# A Two-Helix Minibinder on a Helical Face of an Acinetobacter Protein

The surface covered by this binder is built mainly from target helices, with loop segments along its edges. It is mixed in character. Greasy side chains offer places to bury hydrophobic groups, small serines and threonines leave room between them, and acidic residues cluster toward one end, with an arginine elsewhere on the face. The target is the ABC-three component systems C-terminal domain-containing protein from Acinetobacter. The binder is a minibinder of 63 residues that reaches this face with two helices.

All structures and outcomes described here are computed: a structure prediction model judges each change at the interface, and nothing is measured in the laboratory.

Target sequence: MNIQKDISTDGGDLAGRDIDKRQYHYNFESNENTLLLMPYLEIVKKIEQGLTVDIEEQIDDILHYSGVIREDARGLEKKLEDSGRSYLIRQALRYKLKASRLITQHQDSLAFQYLVGRVLARIEVTFNNLIKPLILANEPIAVVETAIHKEVIIPIEKLLVGTPLGSHSECVQHLLYFLAGNCHISWDKEC

Starting design: GEEEEEEEEEEEEEEEEKQEIFMEILKLLKLINKYSKSGDDEVVKELREERKVLQEKYFKLIQ

In silico complex, binder last:
Amino acid sequence: MNIQKDISTDGGDLAGRDIDKRQYHYNFESNENTLLLMPYLEIVKKIEQGLTVDIEEQIDDILHYSGVIREDARGLEKKLEDSGRSYLIRQALRYKLKASRLITQHQDSLAFQYLVGRVLARIEVTFNNLIKPLILANEPIAVVETAIHKEVIIPIEKLLVGTPLGSHSECVQHLLYFLAGNCHISWDKEC
Amino acid sequence: GEEEEEEEEEEEEEEEEKQEIFMEILKLLKLINKYSKSGDDEVVKELREERKVLQEKYFKLIQ
Repeated sequence: MNIQKDISTDGGDLAGRDIDKRQYHYNFESNENTLLLMPYLEIVKKIEQGLTVDIEEQIDDILHYSGVIREDARGLEKKLEDSGRSYLIRQALRYKLKASRLITQHQDSLAFQYLVGRVLARIEVTFNNLIKPLILANEPIAVVETAIHKEVIIPIEKLLVGTPLGSHSECVQHLLYFLAGNCHISWDKEC
Repeated sequence: GEEEEEEEEEEEEEEEEKQEIFMEILKLLKLINKYSKSGDDEVVKELREERKVLQEKYFKLIQ
């Protein structure tokens, strides 16, 4: 028996694409999602069966992203101020705390920590690939913030559908500020 | 002055303590995963108790 699935068919999303196209076509070719539900469920199943799971890489990622990069002595507040985003400071600090609380609350669940490690790595890579170039090109703040929402937050939220991490409101945005608060991503060009 | 500088230093020390405990909890999680794979159940049990103690301490600090 040979079951074959096409992963991607059509190219990327066009600016101004109307809603009828979304309702008629699945939009997976413009958002190549790697769903996390099935890997999560496999880990849960192994744990329930008393089998061992290997999530050392994802725990290492959480450890890495929880460490503060010290090359920039400025804290999160100063970095936001220097990039013209002072209006975000209180929200950013609150979201960083919410992310730390969420990670800690679920440290008895290896499957949950797997999801966190995967999401943190994906946010960093996606931010550096899609957002950082806009910042380096001096795009307006509104363009950068829109791109963060459309290219980082929404696609990763789709990866989390059905998982317990995805059930936490705005978890991807909280984790984004966790990375920013630990200096793994930033909105300014350098320091 | 001096009183404001001491408060800023105290705030910085508290943030460092929170960060240190958070990181230690993650290191314990890594060890729990490692010893679970090798079947060292008694070590895992001890590590989980240590993690729980640190987790409670962390939550008291971030209240």

In the starting model, the binder's first helix lays Phe22, Met23, Leu26 and Leu29 against the target, while its Lys30 and Lys37 face the target acids Glu56, Asp60 and Asp54. The second helix adds Arg51, Gln55, Tyr58, Phe59 and Ile62, which meet the target between Leu97 and Asp108. This design is the first current lead, and each variant is compared with the lead of its moment.

## F22H

Phe22 sits on the binder's first helix and packs against the target's Ser66, Ser100, Ile103 and Phe178. The substitution replaces its benzene ring with the smaller, more polar ring of histidine. The modelled interface deteriorates, and the starting design remains the current lead. The prediction does not settle on a trustworthy placement for His22, so no new contacts can be read. A likely reason is that a polar ring is a poorer match for the hydrophobic part of this site.

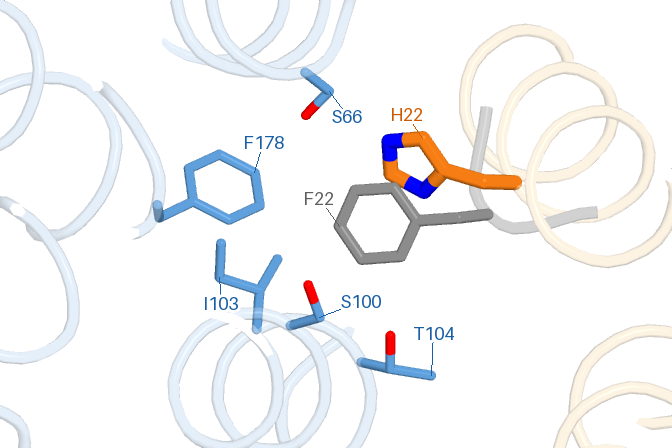
F22H laid onto the earlier design's pose, with the old side chain gray, the new one orange and the target's Ser66, Ser100, Ile103, Thr104 and Phe178 blue. The close-ups each come from a single predicted structure, whose polar contacts are dashed; the discussion ignores those that don't recur across predictions.

## I62Y

Ile62 lies near the end of the binder's second helix, where it packs on the target's Leu97 and Arg101. Tyrosine puts a larger aromatic ring with a hydroxyl group in its place. The change is predicted to destabilize the complex, so the lead is unchanged. Tyr62 has no reliable modelled position, and its contacts stay unknown. Perhaps the added bulk is hard to fit where the compact isoleucine sat.

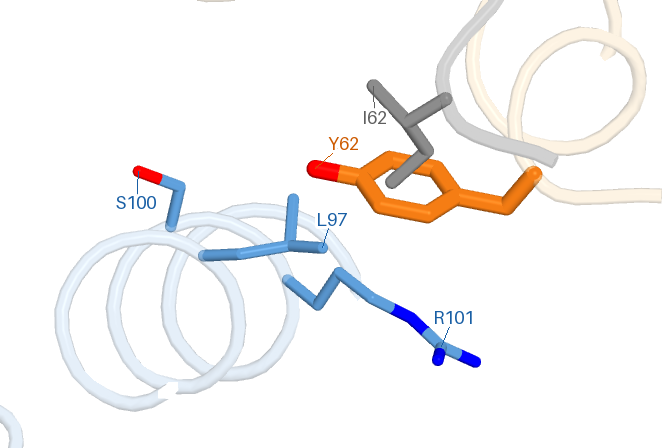
I62Y beside the target's Leu97, Ser100 and Arg101.

## D41L + Y58W

Two substitutions arrive together on the second helix. Asp41, at its beginning, has no steady contact with the target; Tyr58, farther along, packs on the target's Thr104. The variant carries leucine at the first position and tryptophan at the second. The modelled interface improves, and this variant becomes the current lead.

Leu41 still makes no steady target contact. Trp58 keeps Thr104 and also packs on the target's Ser100 and Arg101, while the binder's Arg51 gains a hydrogen bond to the backbone of the target's Gln107. The larger aromatic surface of tryptophan plausibly helps, but the two substitutions are not separated, so the gain belongs to the pair.

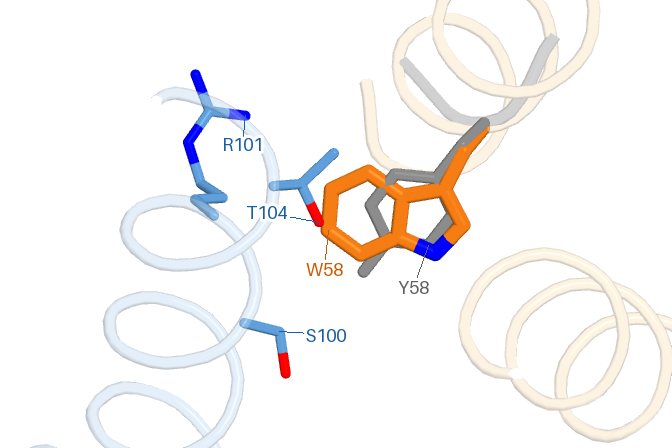
Y58W, with the old binder laid onto the new pose, near the target's Ser100, Arg101 and Thr104.

## F22L

In the current lead, Phe22 still packs on the target's Ser66, Ser100, Ile103 and Phe178. Leucine keeps the position hydrophobic but removes the aromatic ring. The modelled interface deteriorates sharply, and the lead stays in place. No dependable pose emerges for Leu22. Greasiness alone therefore seems insufficient here; the loss of the broad, flat ring is the likely cost.

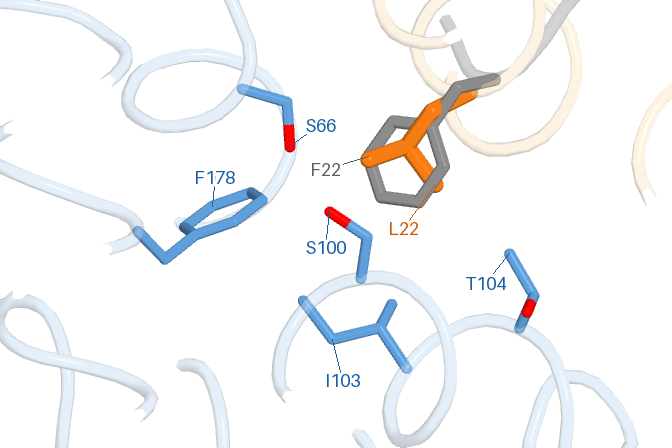
F22L among the target's Ser66, Ser100, Ile103, Thr104 and Phe178.

## Q55H

Gln55, in the middle of the binder's second helix, packs on the target's Thr104 and hydrogen-bonds to its backbone. Histidine exchanges this flexible amide side chain for a ring. The variant is predicted to destabilize the complex strongly and is not carried forward. His55 cannot be placed with confidence, so whether any of the old contacts survive is unclear. One possibility is that the stiffer ring adapts less well to the surface around Thr104.

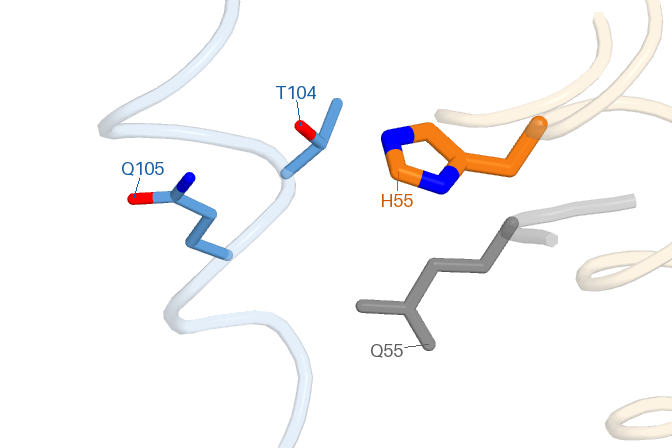
Q55H near the target's Thr104 and Gln105.

## W58S

Trp58, which entered with the current lead, packs on the target's Ser100, Arg101 and Thr104. Serine cuts that large aromatic side chain down to a small hydroxyl group. A severe loss follows in the modelled interface, and the lead keeps its tryptophan. The prediction gives no firm position for Ser58. The simplest inference is that serine is too small to replace the surface that tryptophan buries against three target residues.

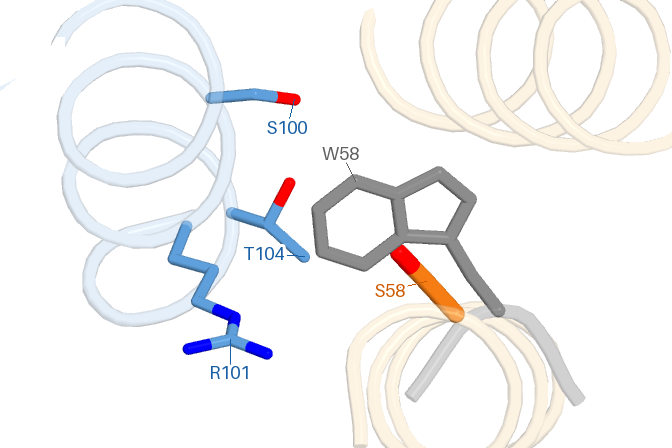
W58S facing the target's Ser100, Arg101 and Thr104.

## F22Y

The edit returns to Phe22 and its packing on the target's Ser66, Ser100, Ile103 and Phe178. Tyrosine preserves the aromatic ring and adds a single hydroxyl group. Even so, the complex is predicted to be far less stable, and phenylalanine stays in the lead. Tyr22 has no well-defined placement. Since the ring itself is retained, the likely problem is the extra polar group, which may fit poorly in this largely buried contact.

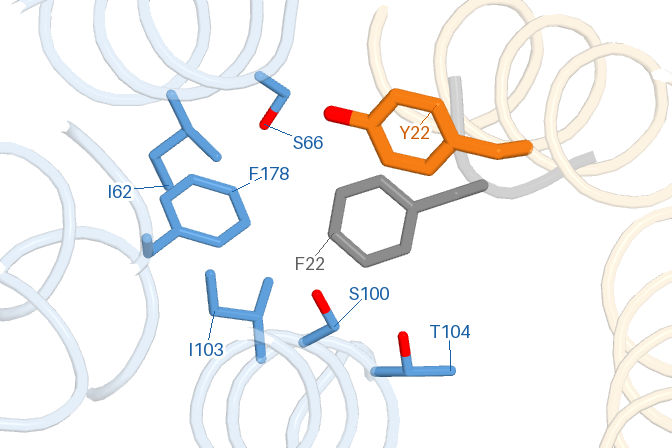
F22Y laid onto the earlier design's pose, with the target's Ile62, Ser66, Ser100, Ile103, Thr104 and Phe178.

## F22K

Here the same phenylalanine, with the same four target partners, gives way to lysine, a long side chain with a positive charge. The modelled interface deteriorates, and the current lead does not change. The binder now adopts a different pose, in which Lys22 forms a salt bridge with the target's Asp60 and packs on Leu63. The new charge pairing is sensible chemistry, yet it apparently does not repay the loss of the aromatic packing.

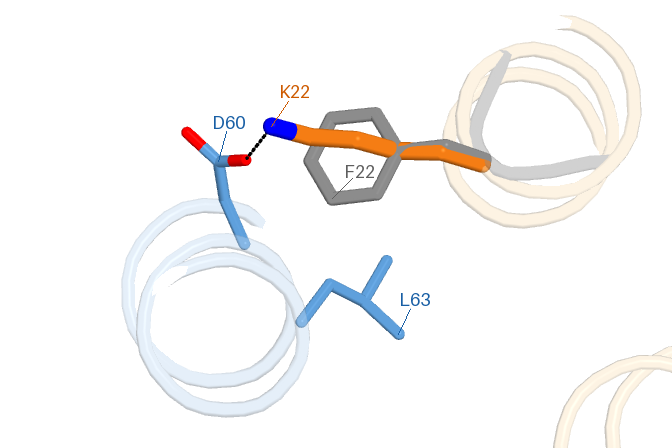
F22K, with the old binder laid onto the new pose, beside the target's Asp60 and Leu63.

## M23S

Met23 is the neighbor of Phe22 on the first helix, and in the current lead it packs on the target's Leu63, Ser66 and Gly67. Serine is much shorter and polar. The substitution is predicted to destabilize the complex markedly, so methionine is retained. Where Ser23 would sit remains uncertain. Its small side chain probably cannot fill the space that the long, greasy methionine occupies.

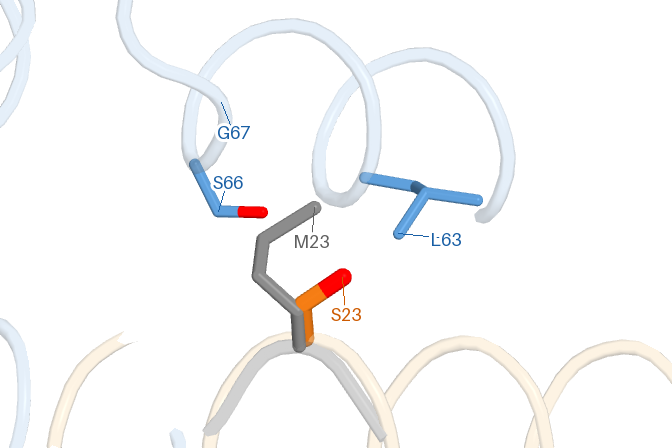
M23S next to the target's Leu63, Ser66 and Gly67.

## I62E

Ile62 packs on the target's Leu97 and Arg101, as it does in the starting design. Glutamate replaces this hydrophobic side chain with a negatively charged one. The modelled interface is essentially unchanged, and the variant does not displace the lead. Glu62 packs on Arg101 and forms a salt bridge with it, but the contact with Leu97 is gone. Elsewhere, the binder's Asn33 loses its packing on Ile59, and Arg51 loses its hydrogen bond to the backbone of Gln107. The attraction between opposite charges may roughly offset what is given up.

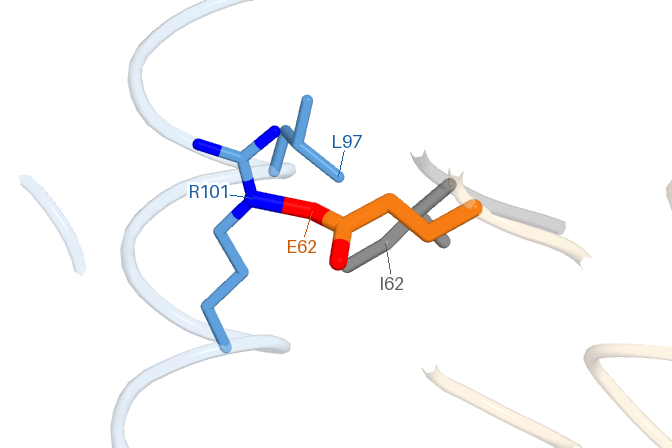
I62E opposite the target's Leu97 and Arg101.

## L26V

Leu26 sits one helical turn after Phe22 and packs on the target's Ile62 and Leu63. Valine is also hydrophobic, but shorter. The modelled interface suffers a large deterioration, and leucine stays. Val26 lacks a credible pose from which to read contacts. As polarity barely changes, the missing length is the likeliest explanation.

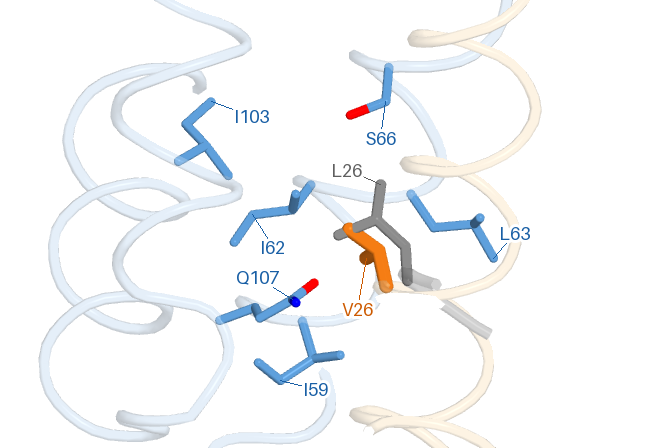
L26V with the target's Ile59, Ile62, Leu63, Ser66, Ile103 and Gln107.

## K30D + L41I

Lys30, on the first helix, packs on the target's Glu56 and Ile59 and forms a salt bridge with Asp60. Leu41, at the start of the second helix, has no steady target contact. The variant puts aspartate at position 30 and isoleucine at position 41. The pair is predicted to destabilize the complex strongly, and neither substitution is carried forward.

Neither new side chain has a reliable position. Asp30 would bring a negative charge toward target residues that are themselves negative, so repulsion is a reasonable suspicion. Still, the two edits are tested only together, and the share of each remains open.

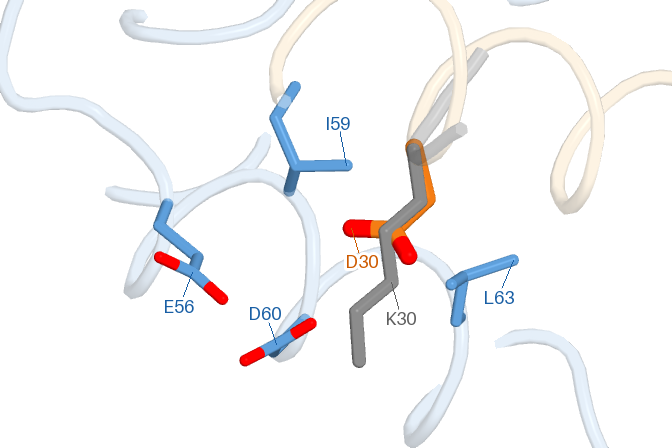
K30D near the target's Glu56, Ile59, Asp60 and Leu63.

## S36Q

Ser36 lies late in the first helix, beside Lys37, and only grazes the target's Thr52. Glutamine is longer while remaining polar and uncharged. The modelled interface improves greatly, and this variant becomes the current lead. Gln36 still touches Thr52 only lightly and adds an equally light contact with Leu110. Its greater length may explain the extra reach, but such faint contacts do not account for the size of the gain.

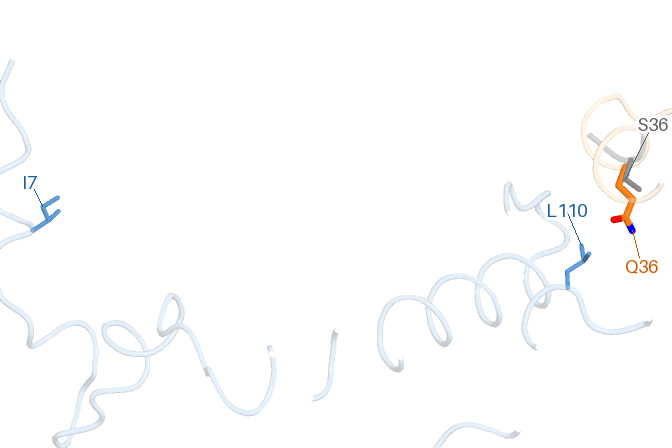
S36Q near the target's Ile7 and Leu110.

## Q19L

Gln19, one turn before Phe22 and Met23 on the first helix, makes a hydrogen bond to the backbone of the target's Ser66. Leucine is similar in bulk but cannot form that bond through its side chain. The complex is predicted to be much less stable, and the lead keeps glutamine.

The binder shifts on the target. Leu19 packs on Ser66 and Phe178, while Phe22 loses its packing on Ser66, Ser100 and Phe178. The binder's Glu4 gains a salt bridge with Arg90, and Glu11 and Glu15 pack on Leu97. The new contacts evidently do not compensate in the model; losing the polar anchor is a probable cause.

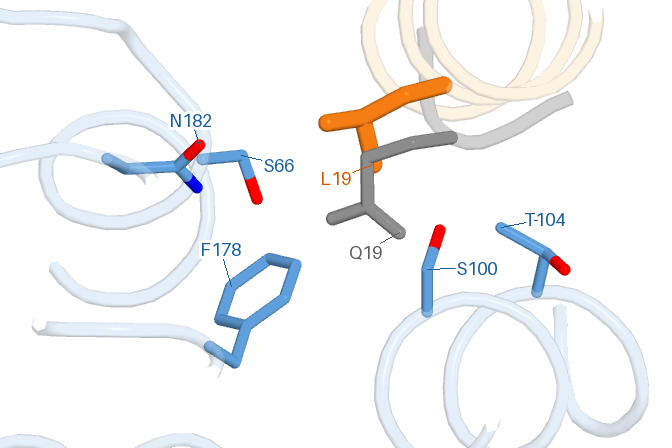
Q19L, with the old binder laid onto the new pose, near the target's Ser66, Ser100, Thr104, Phe178 and Asn182.

## Q19V

Valine now takes the place of Gln19 and its hydrogen bond to the backbone of Ser66. It is smaller than leucine and equally unable to make that bond. Again the modelled interface deteriorates heavily, and the current lead stands. The pose shifts, leaving Val19 with only marginal contact to the target's Ser66, Ser100 and Thr104. Phe22 exchanges its packing on Ser66, Ser100 and Phe178 for packing on Thr104, while Glu15 packs on Leu97 and pairs with Arg101. As with leucine, the lost polar side chain is a plausible culprit.

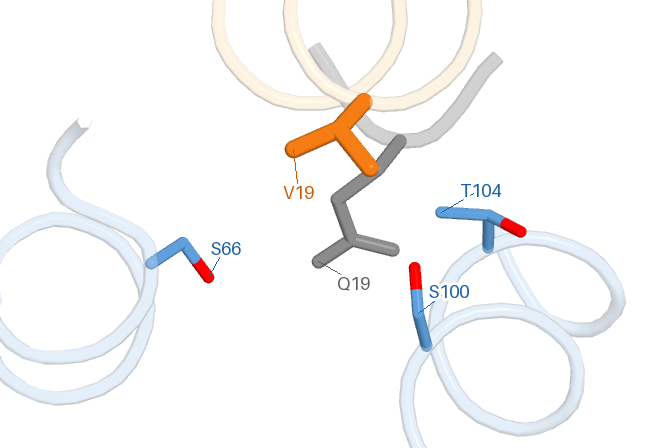
Q19V, with the old binder laid onto the new pose, near the target's Ser66, Ser100 and Thr104.

## Q55K

Gln55 on the second helix both packs on the target's Thr104 and hydrogen-bonds to its backbone. Lysine keeps a long, flexible side chain but brings a positive charge. The substitution is predicted to stabilize the complex, and the variant becomes the current lead. Lys55 still packs on Thr104, though the hydrogen bond is no longer seen. The binder's Lys37 also gains packing on Val53. Retained length and flexibility may preserve the contact at Thr104, but the contacts do not clearly explain why lysine does better.

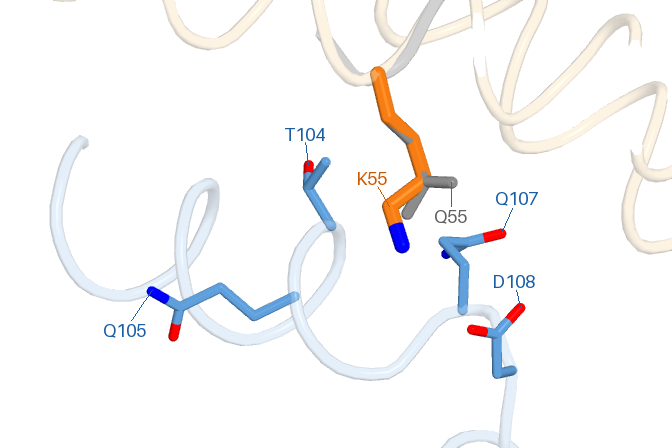
Q55K near the target's Thr104, Gln105, Gln107 and Asp108.

## K45E

Lys45, early in the second helix, has no steady contact with the target. Glutamate reverses its charge. The modelled interface stays about where it was, and the lead retains lysine. Glu45 makes no steady target contact either, which fits the lack of any clear effect.

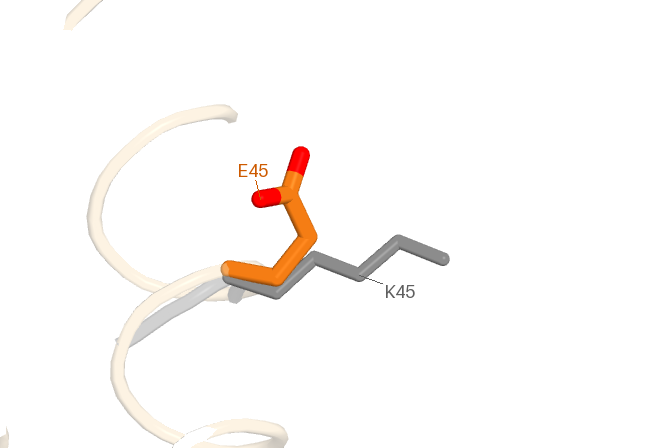
K45E, at a position with no target residue close enough to be drawn.

## The final design

The last lead is the best design overall. It differs from the starting design by S36Q, D41L, Q55K and Y58W, and its modelled interface is far better than the one it began with.

Final design: GEEEEEEEEEEEEEEEEKQEIFMEILKLLKLINKYQKSGDLEVVKELREERKVLKEKWFKLIQ

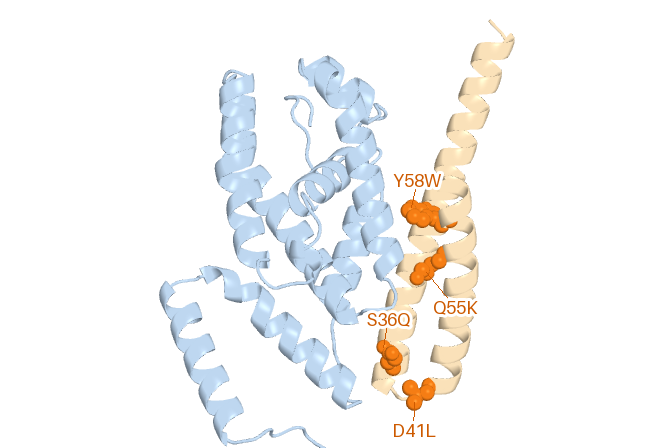
The whole final complex, with the target pale blue, the binder pale orange and the side chains that differ from the start shown as orange spheres.

## What this target wants from a binder

The predictions favor a first helix with a tightly specified hydrophobic core. At position 22, phenylalanine outperforms histidine, leucine, tyrosine and lysine, which suggests a need for a side chain both aromatic and free of polar groups. Methionine at 23 and leucine at 26 are each favored over the one shorter replacement tried. Just before them, glutamine at 19 appears valuable for its hydrogen bond to the target's Ser66 backbone, since both hydrophobic substitutes shift the pose and do much worse.

Toward the target's acidic patch, positive charge looks suitable. In the final model, Lys30 pairs with Asp60, and Lys37 with Asp54 and Glu56. The case against a negative charge at position 30 is reasonable but unproven, because K30D is tried only alongside L41I. Glutamine at 36 is strongly favored over serine, for reasons the contacts leave obscure.

On the second helix, a large aromatic residue at 58 suits the stretch formed by Ser100, Arg101 and Thr104. Serine there is strongly disfavored, while the advantage of tryptophan over tyrosine is seen only together with D41L. Position 55 favors lysine over glutamine, and histidine fares badly. Position 62 is more tolerant: isoleucine and glutamate come out about equal, the latter through Arg101, but tyrosine does worse. Position 45, away from the target, accepts either charge with little predicted effect.

The predictions thus advise against trimming the hydrophobic side chains of the first helix, adding polarity at position 22, or giving up the polar anchor at position 19. They also show that a new salt bridge is not enough by itself: Lys22 gains one and still loses ground.